# Side-chain changes in a minibinder against a GNAT acetyltransferase

The target was a GNAT family acetyltransferase from Rhodobacterales.

Target sequence: MIPSLTTDRLHLVPPSLAHLPAERAFFASERSSFVGGPAPRHKAWRVIALHLGHWQILGFGMWAAIERDTGTPVGLVGLWGPEPWPMPELAYHLYEGAEGCGYATEAGRAVLNFARDRLGMTELASMIDPANAASQSVARRLGAQNTGTEFRADPEGKPVEIWRHDLTGERP

Starting minibinder: MLDEEDKELIRQYPSAKDWFLAMALEALKESGAYTPEMRERFEEAGEGMTVEDIAVFARAYDEARSE

Here is the predicted structure of the unmutated complex.
Amino acid sequence: MIPSLTTDRLHLVPPSLAHLPAERAFFASERSSFVGGPAPRHKAWRVIALHLGHWQILGFGMWAAIERDTGTPVGLVGLWGPEPWPMPELAYHLYEGAEGCGYATEAGRAVLNFARDRLGMTELASMIDPANAASQSVARRLGAQNTGTEFRADPEGKPVEIWRHDLTGERP
Amino acid sequence: MLDEEDKELIRQYPSAKDWFLAMALEALKESGAYTPEMRERFEEAGEGMTVEDIAVFARAYDEARSE
Repeated sequence: MIPSLTTDRLHLVPPSLAHLPAERAFFASERSSFVGGPAPRHKAWRVIALHLGHWQILGFGMWAAIERDTGTPVGLVGLWGPEPWPMPELAYHLYEGAEGCGYATEAGRAVLNFARDRLGMTELASMIDPANAASQSVARRLGAQNTGTEFRADPEGKPVEIWRHDLTGERP
Repeated sequence: MLDEEDKELIRQYPSAKDWFLAMALEALKESGAYTPEMRERFEEAGEGMTVEDIAVFARAYDEARSE
């Protein structure tokens, strides 16, 4: 059973059909370039299946983030850590209209707290393309530090930089 | 609310579990995490998941197959 989380403005809930249209629109858009898009409409089904399977295999994964007051899907946020990842990462993407509202930071903080308090993790990564300034800003606001180490999941793919979240402290 | 394009895709699979697994494995390949170990773990997870675990896919599959 996938646990749900609640923040000031968001419900973080299991991936489902409720956000499928928004996920489809996201992967049709240029905004998905840092997470494997743009991609055909079937990509959204693949993403939902991947994350449900990831939850089953690893006991953690991605949530759909839903705005509490409106019921509007705002993105996916959570943990992603398959082999050959060197450690789990805090990962997310936000849908059109949800950027610039602090949602990634708000959801990310809740996920970091869950990872520390419920999963006993002492650290997490964020794997960030050097060209992705928005994600770098979120990582900094969450207290992560750029390690200067590169990671390349696909030998022929683009490298990303490993940013480290230290979960051993009581402070951000 | 499946449209006809979704239904055409879904009908190509012999079961909701087969469809779920095919989607997950394609996404795993796209993510760069497609290793023999991860593939095997997803295949085992897919076999062990109930209809409730994949309820989204099971309901969509039934809809695509209904007249």

All structures and effects on binding described here came from computational prediction, and none was measured at the bench.

1. Ala27→Phe gave a worse predicted binder than the starting design, which remained the template, the design to which changes were applied. In binder helix 2, Ala27 had rested against target Arg46 and Leu50. The ring also reached target Lys43 and Val47, but binder Ser31 came away from target Trp80, suggesting that the added bulk wedged the surfaces apart.

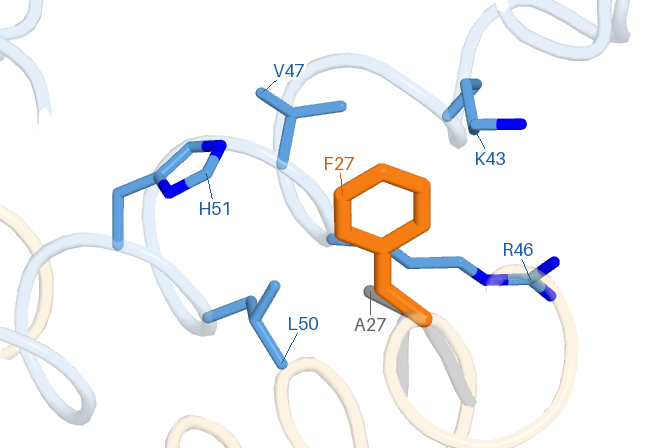
Ala27→Phe, with the old side chain in gray, the new one in orange, and target Lys43, Arg46, Val47 and Leu50 in blue. In every panel, a dashed line is a polar contact in that particular model; only those that persist from model to model count as bonds in the text.

2. Ala24→Asp, placed in the template, shifted predicted binding sharply for the worse. This helix 2 alanine had sat against target Ala49. The mutant could not be positioned reliably on the target, so there were no new contacts to read; the likely problem was burying a carboxylate in a snug, nonpolar spot.

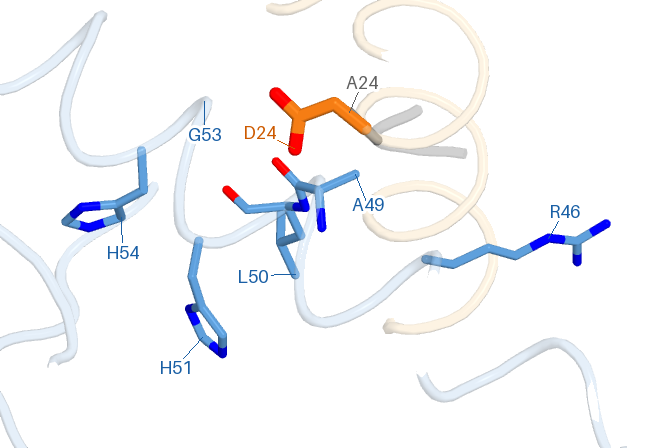
Ala24→Asp, shown with target Ala49, Leu50, Gly53 and His54.

3. With Phe20→Ile and Ala24→Leu applied, modelled binding was greatly reduced. Both helix 2 residues had touched target Ala49, and the mutant had no trustworthy binding mode. Leucine may have been too large, or isoleucine a poor substitute for the ring, but the two effects could not be separated.

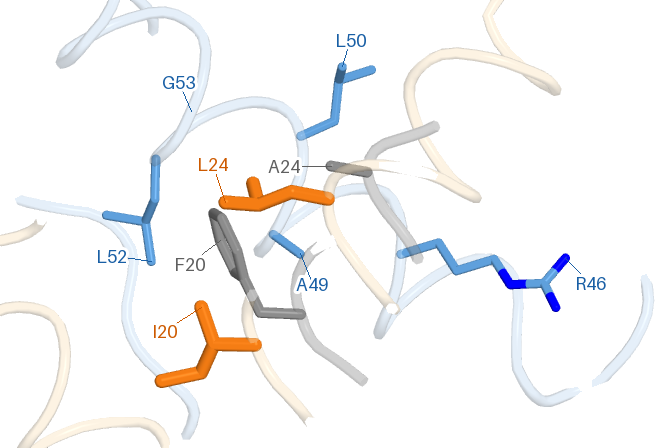
Phe20→Ile and Ala24→Leu, shown with target Ala49, Leu50 and Leu52.

4. Ala27→Val was predicted to make a far poorer binder than the template. Valine kept the contacts with target Arg46 and Leu50, yet binder Glu30 and Ser31 lost their packing against target Lys43 and Trp80, respectively, and binder Arg41 lost its hydrogen bond to the backbone of target Ile57. Valine branches right beside the main chain and suits helices poorly, which may be why it cost more here than the larger phenylalanine.

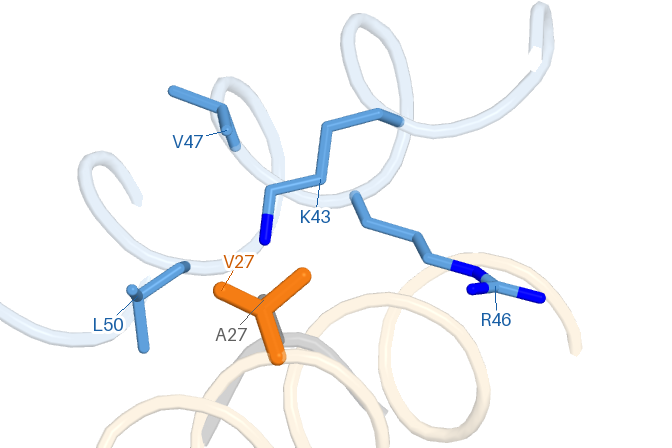
Ala27→Val beside target Lys43, Arg46, Val47 and Leu50.

5. The mutant carrying Ala24→Val and Phe57→Tyr, set against the template, was computed to bind more weakly. Val24 touched target Leu50 as well as Ala49. In helix 4, Tyr57 retained the old ring's contacts with target Trp45, Ile48, Ala49 and Leu52 and added hydrogen bonds to the backbone of Trp45 and Ala49. Meanwhile, binder Phe42 traded target Leu50 for His54, and binder Ser31 left target Trp80. Either enlargement could have crowded the surface around target Ala49.

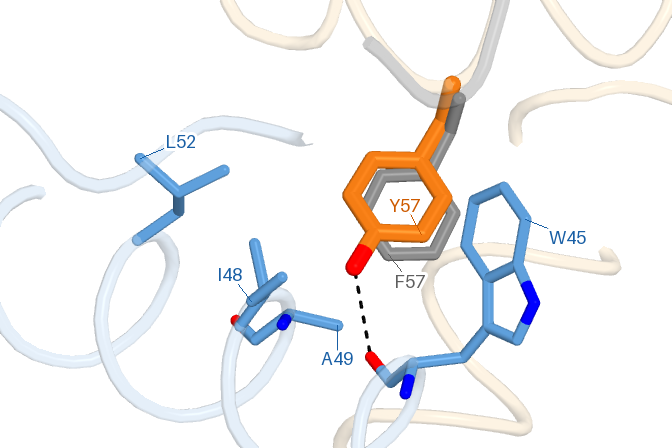
Phe57→Tyr among target Trp45, Ile48, Ala49 and Leu52.

6. Glu30→Leu yielded a worse binder in the prediction. From helix 2, the glutamate had formed salt bridges with target Lys43 and Arg46, whereas leucine only grazed Arg46. The hydrogen bond from binder Arg41 to target Ile57 also disappeared. The target's two basic side chains apparently needed an acidic partner.

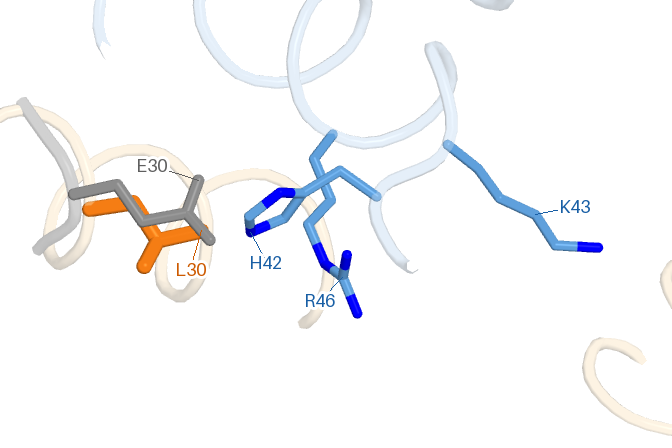
Glu30→Leu opposite target His42, Lys43 and Arg46.

7. Phe57→Trp, introduced into the template, caused a large unfavorable shift in computed binding. The indole kept the phenylalanine's partners and extended to target Leu17. Target Trp45 gained binder Ile10 but lost binder Ala60, and binder Glu30 no longer lay against target Lys43. The hydrophobic site probably could not take a larger ring without disturbing the surrounding fit.

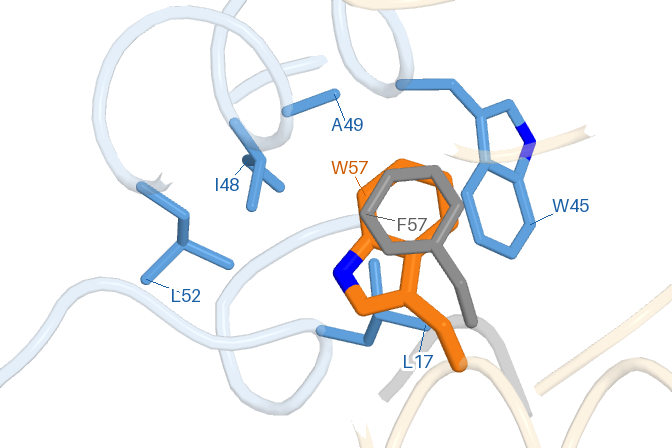
Phe57→Trp among target Leu17, Trp45, Ile48, Ala49 and Leu52.

8. With Ala60→Phe in place, binding was expected to be reduced. The helix 4 alanine had touched target Trp45, while the ring lay against target Leu17 and Leu20 instead. In helix 1, binder Glu5 lost its salt bridge to target Arg41, and binder Asp6 its hydrogen bond to target Trp45. The new hydrophobic contacts seemingly did not repay those losses.

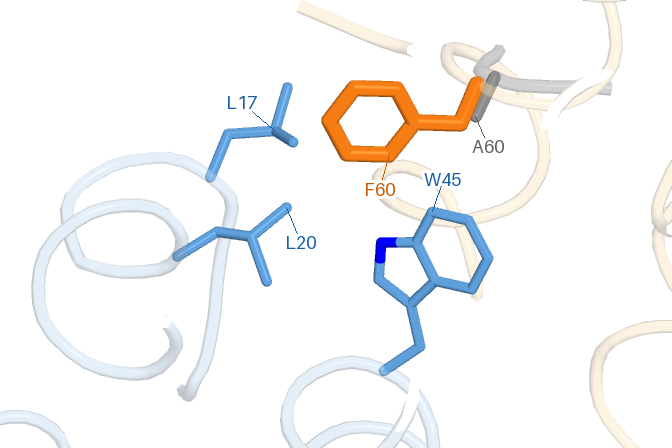
Ala60→Phe, shown with target Leu17, Leu20 and Trp45.

9. Ala33→Arg made what was predicted to be a poorer binder than the template. In the loop after binder helix 2, alanine had nestled against target Pro82 and Trp85. Arginine kept only Pro82, and binder Glu30 lost its packing against target Lys43. A long, charged side chain was presumably ill suited to this patch of rings.

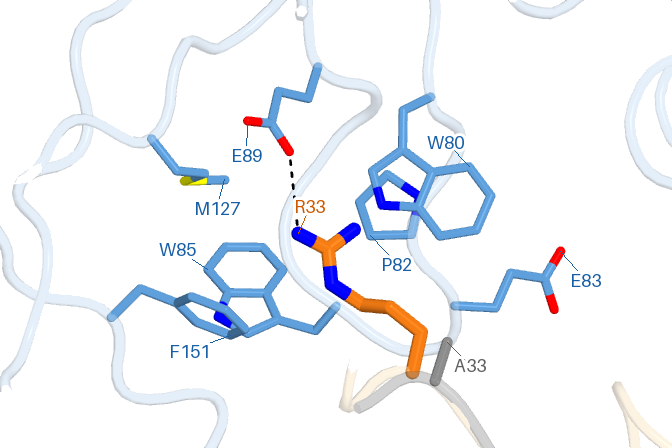
Ala33→Arg, shown with target Trp80, Pro82, Glu83 and Trp85.

10. The mutant with binder Met23→Gln and Arg41→Lys was about equivalent to the template in predicted binding, and neither change was kept. In helix 2, Gln23 held the methionine's contact with target Arg46 but not that with Trp45. In helix 3, Lys41 still touched target Ile57 but exchanged the backbone hydrogen bond for a salt bridge to target Glu83. Gains and losses may have cancelled, or each may have mattered little.

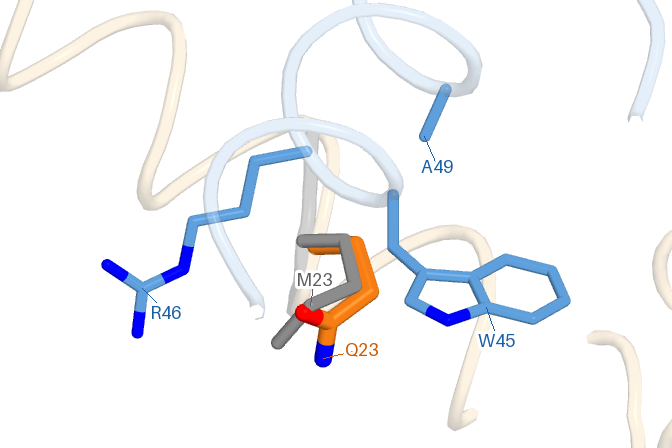
Met23→Gln beside target Trp45, Arg46 and Ala49.

11. Gly32→Asp together with Ala60→Val gave a worse modelled binder. The loop glycine had only brushed target Pro84, Trp85 and Ala153, whereas aspartate pressed against target Asp154, bringing like charges together. Val60 added target Leu17 to its Trp45 contact, while binder Leu2 left target Trp45 and binder Glu5 left target Arg41. Charge repulsion, displacement of the binder's N-terminal end, or both could have been responsible.

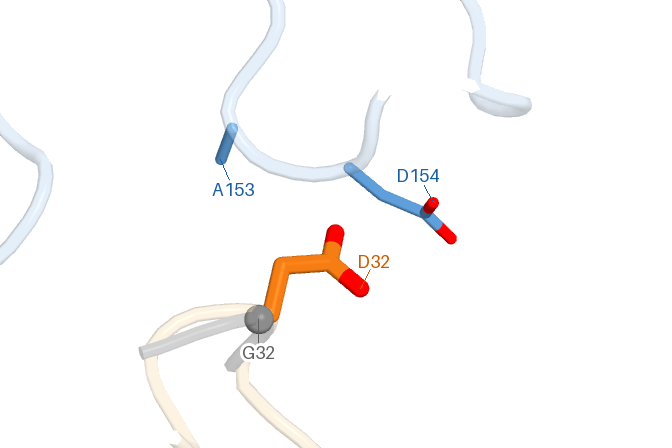
Gly32→Asp near target Ala153 and Asp154.

12. Ala27→Gly, placed in the template, shifted predicted binding favorably, and this mutant became the new template. Without the methyl group, the residue scarcely reached target Arg46 and Leu50, while binder Asp6 gained packing against target Trp45. Glycine usually costs helix stability, but alongside the phenylalanine and valine results, this suggested that helix 2 sat best with nothing protruding here.

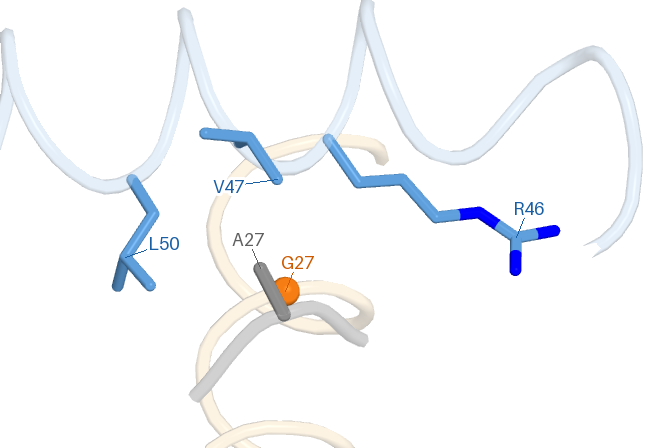
Ala27→Gly beside target Arg46, Val47 and Leu50.

13. With Leu9→Tyr and Arg41→Lys applied to the binder, computed binding was roughly maintained, and the Gly27 template stayed. In helix 1, Tyr9 touched target His42 as leucine had. Lys41 remained against target Ile57 but lacked the arginine's hydrogen bond and the salt bridge it made to target Glu83 in this template. Binder Asp6 also let go of target Trp45, while binder Glu30 gained packing against target Arg46. The polar contacts of binder Arg41 therefore looked dispensable.

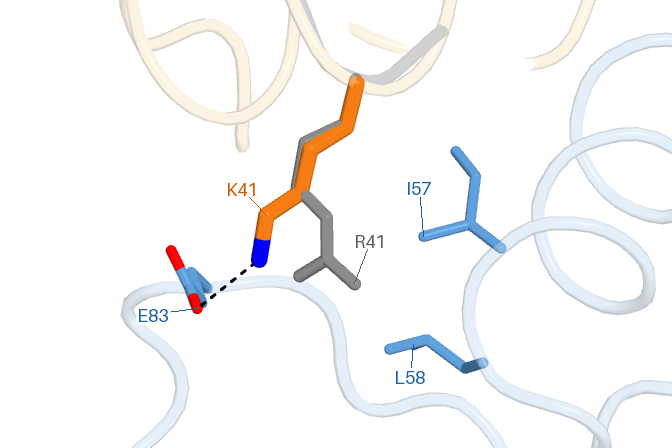
Binder Arg41→Lys, shown with target Ile57, Leu58 and Glu83.

14. Val56→Pro was predicted to make a better binder than the template and was carried forward. In helix 4, valine had touched the target loop at Ser16 and Leu17. Proline kept both and added target Leu52, although binder Asp6 lost its packing against target Trp45. Proline often disrupts helices, but here its compact ring, or a local bend, may have improved the fit.

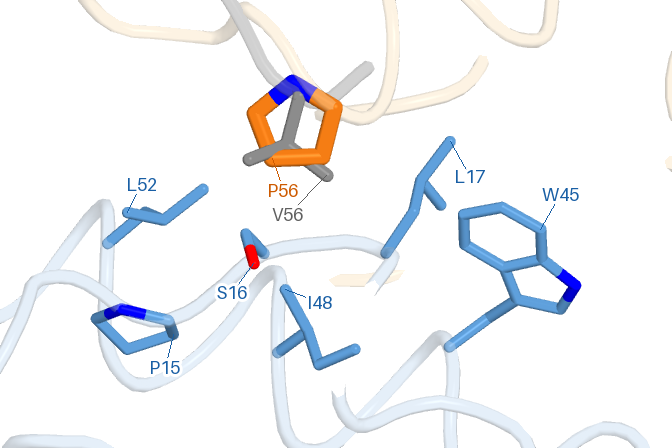
Val56→Pro, shown with target Pro15, Ser16, Leu17 and Leu52.

15. The mutant with binder Glu5→Trp and Arg41→Phe, compared with the template, was a weaker predicted binder and was not kept. In helix 1, Trp5 lay against target Arg41 and His42, giving up the glutamate's salt bridge to that arginine, and binder Leu9 lost target His42. Phe41 touched target Ile57 as its predecessor had. The missing charge pair was a plausible cause, though neither change was tested alone.

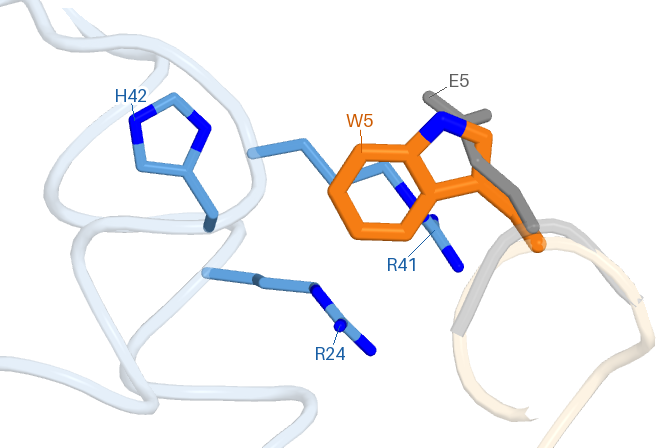
Glu5→Trp opposite target Arg24, Arg41 and His42.

16. Trp19→Phe with Glu30→Asp produced a better predicted binder, and both helix 2 changes were kept. Phe19 preserved the contact with target Trp45, against which binder Asp6, Leu9 and Ile10 now also settled. Asp30 lost the glutamate's packing against target Lys43 but retained the salt bridges to Lys43 and Arg46. The smaller ring may have let helix 1 close in, but the gain could be assigned only to the pair.

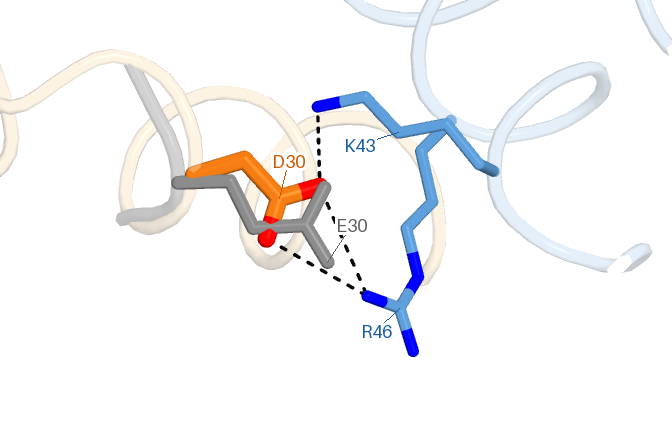
Glu30→Asp opposite target Lys43 and Arg46.

The best design overall combined Trp19→Phe, Ala27→Gly, Glu30→Asp and Val56→Pro. It was predicted to bind far better than the starting design, with a confidently modelled interface.

Final minibinder: MLDEEDKELIRQYPSAKDFFLAMALEGLKDSGAYTPEMRERFEEAGEGMTVEDIAPFARAYDEARSE

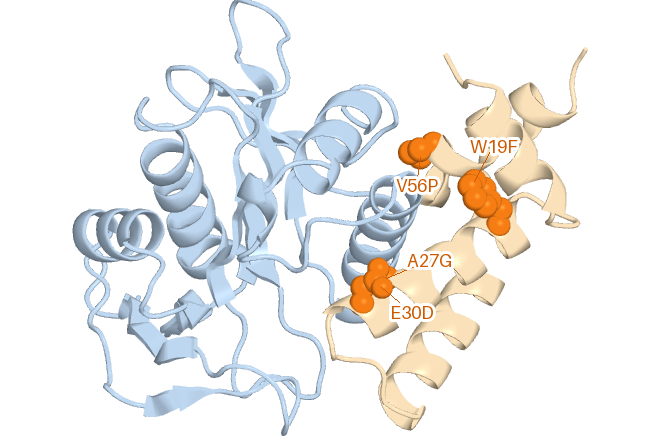
The final complex, with the target in pale blue, the binder in pale orange and the side chains that differ from the start as orange spheres.

The predictions favored a close, largely nonpolar fit around the target helix running from Trp45 to Ile57. Binder Leu9, Ile10, Phe19, Met23, Phe57 and Ala60 gathered around target Trp45, binder Phe20 and Ala24 covered target Ala49, and binder Phe42 met target Leu50, Gly53 and Ile57. Within the binder, glycine was preferred at 27, proline at 56 and phenylalanine at 57, with alanine retained at 24, 33 and 60. Acidic side chains suited the target's basic edge: binder Asp3, Glu5 and Asp6 paired with target Arg41, Asp6 also with target Arg24, and binder Asp30 with target Lys43 and Arg46. Binder positions 9, 23 and 41 tolerated some variation in paired changes.

The predictions disfavored added bulk at binder positions 27, 33, 57 and 60, aspartate at 24 and leucine in place of the acid at 30. Paired changes argued, less firmly, against larger nonpolar residues at 24, losing the acid at 5, and placing an acid at 32 beside target Asp154. On this target, side chains that reached more residues often fared worse than compact ones that appeared to let the binder's helices settle.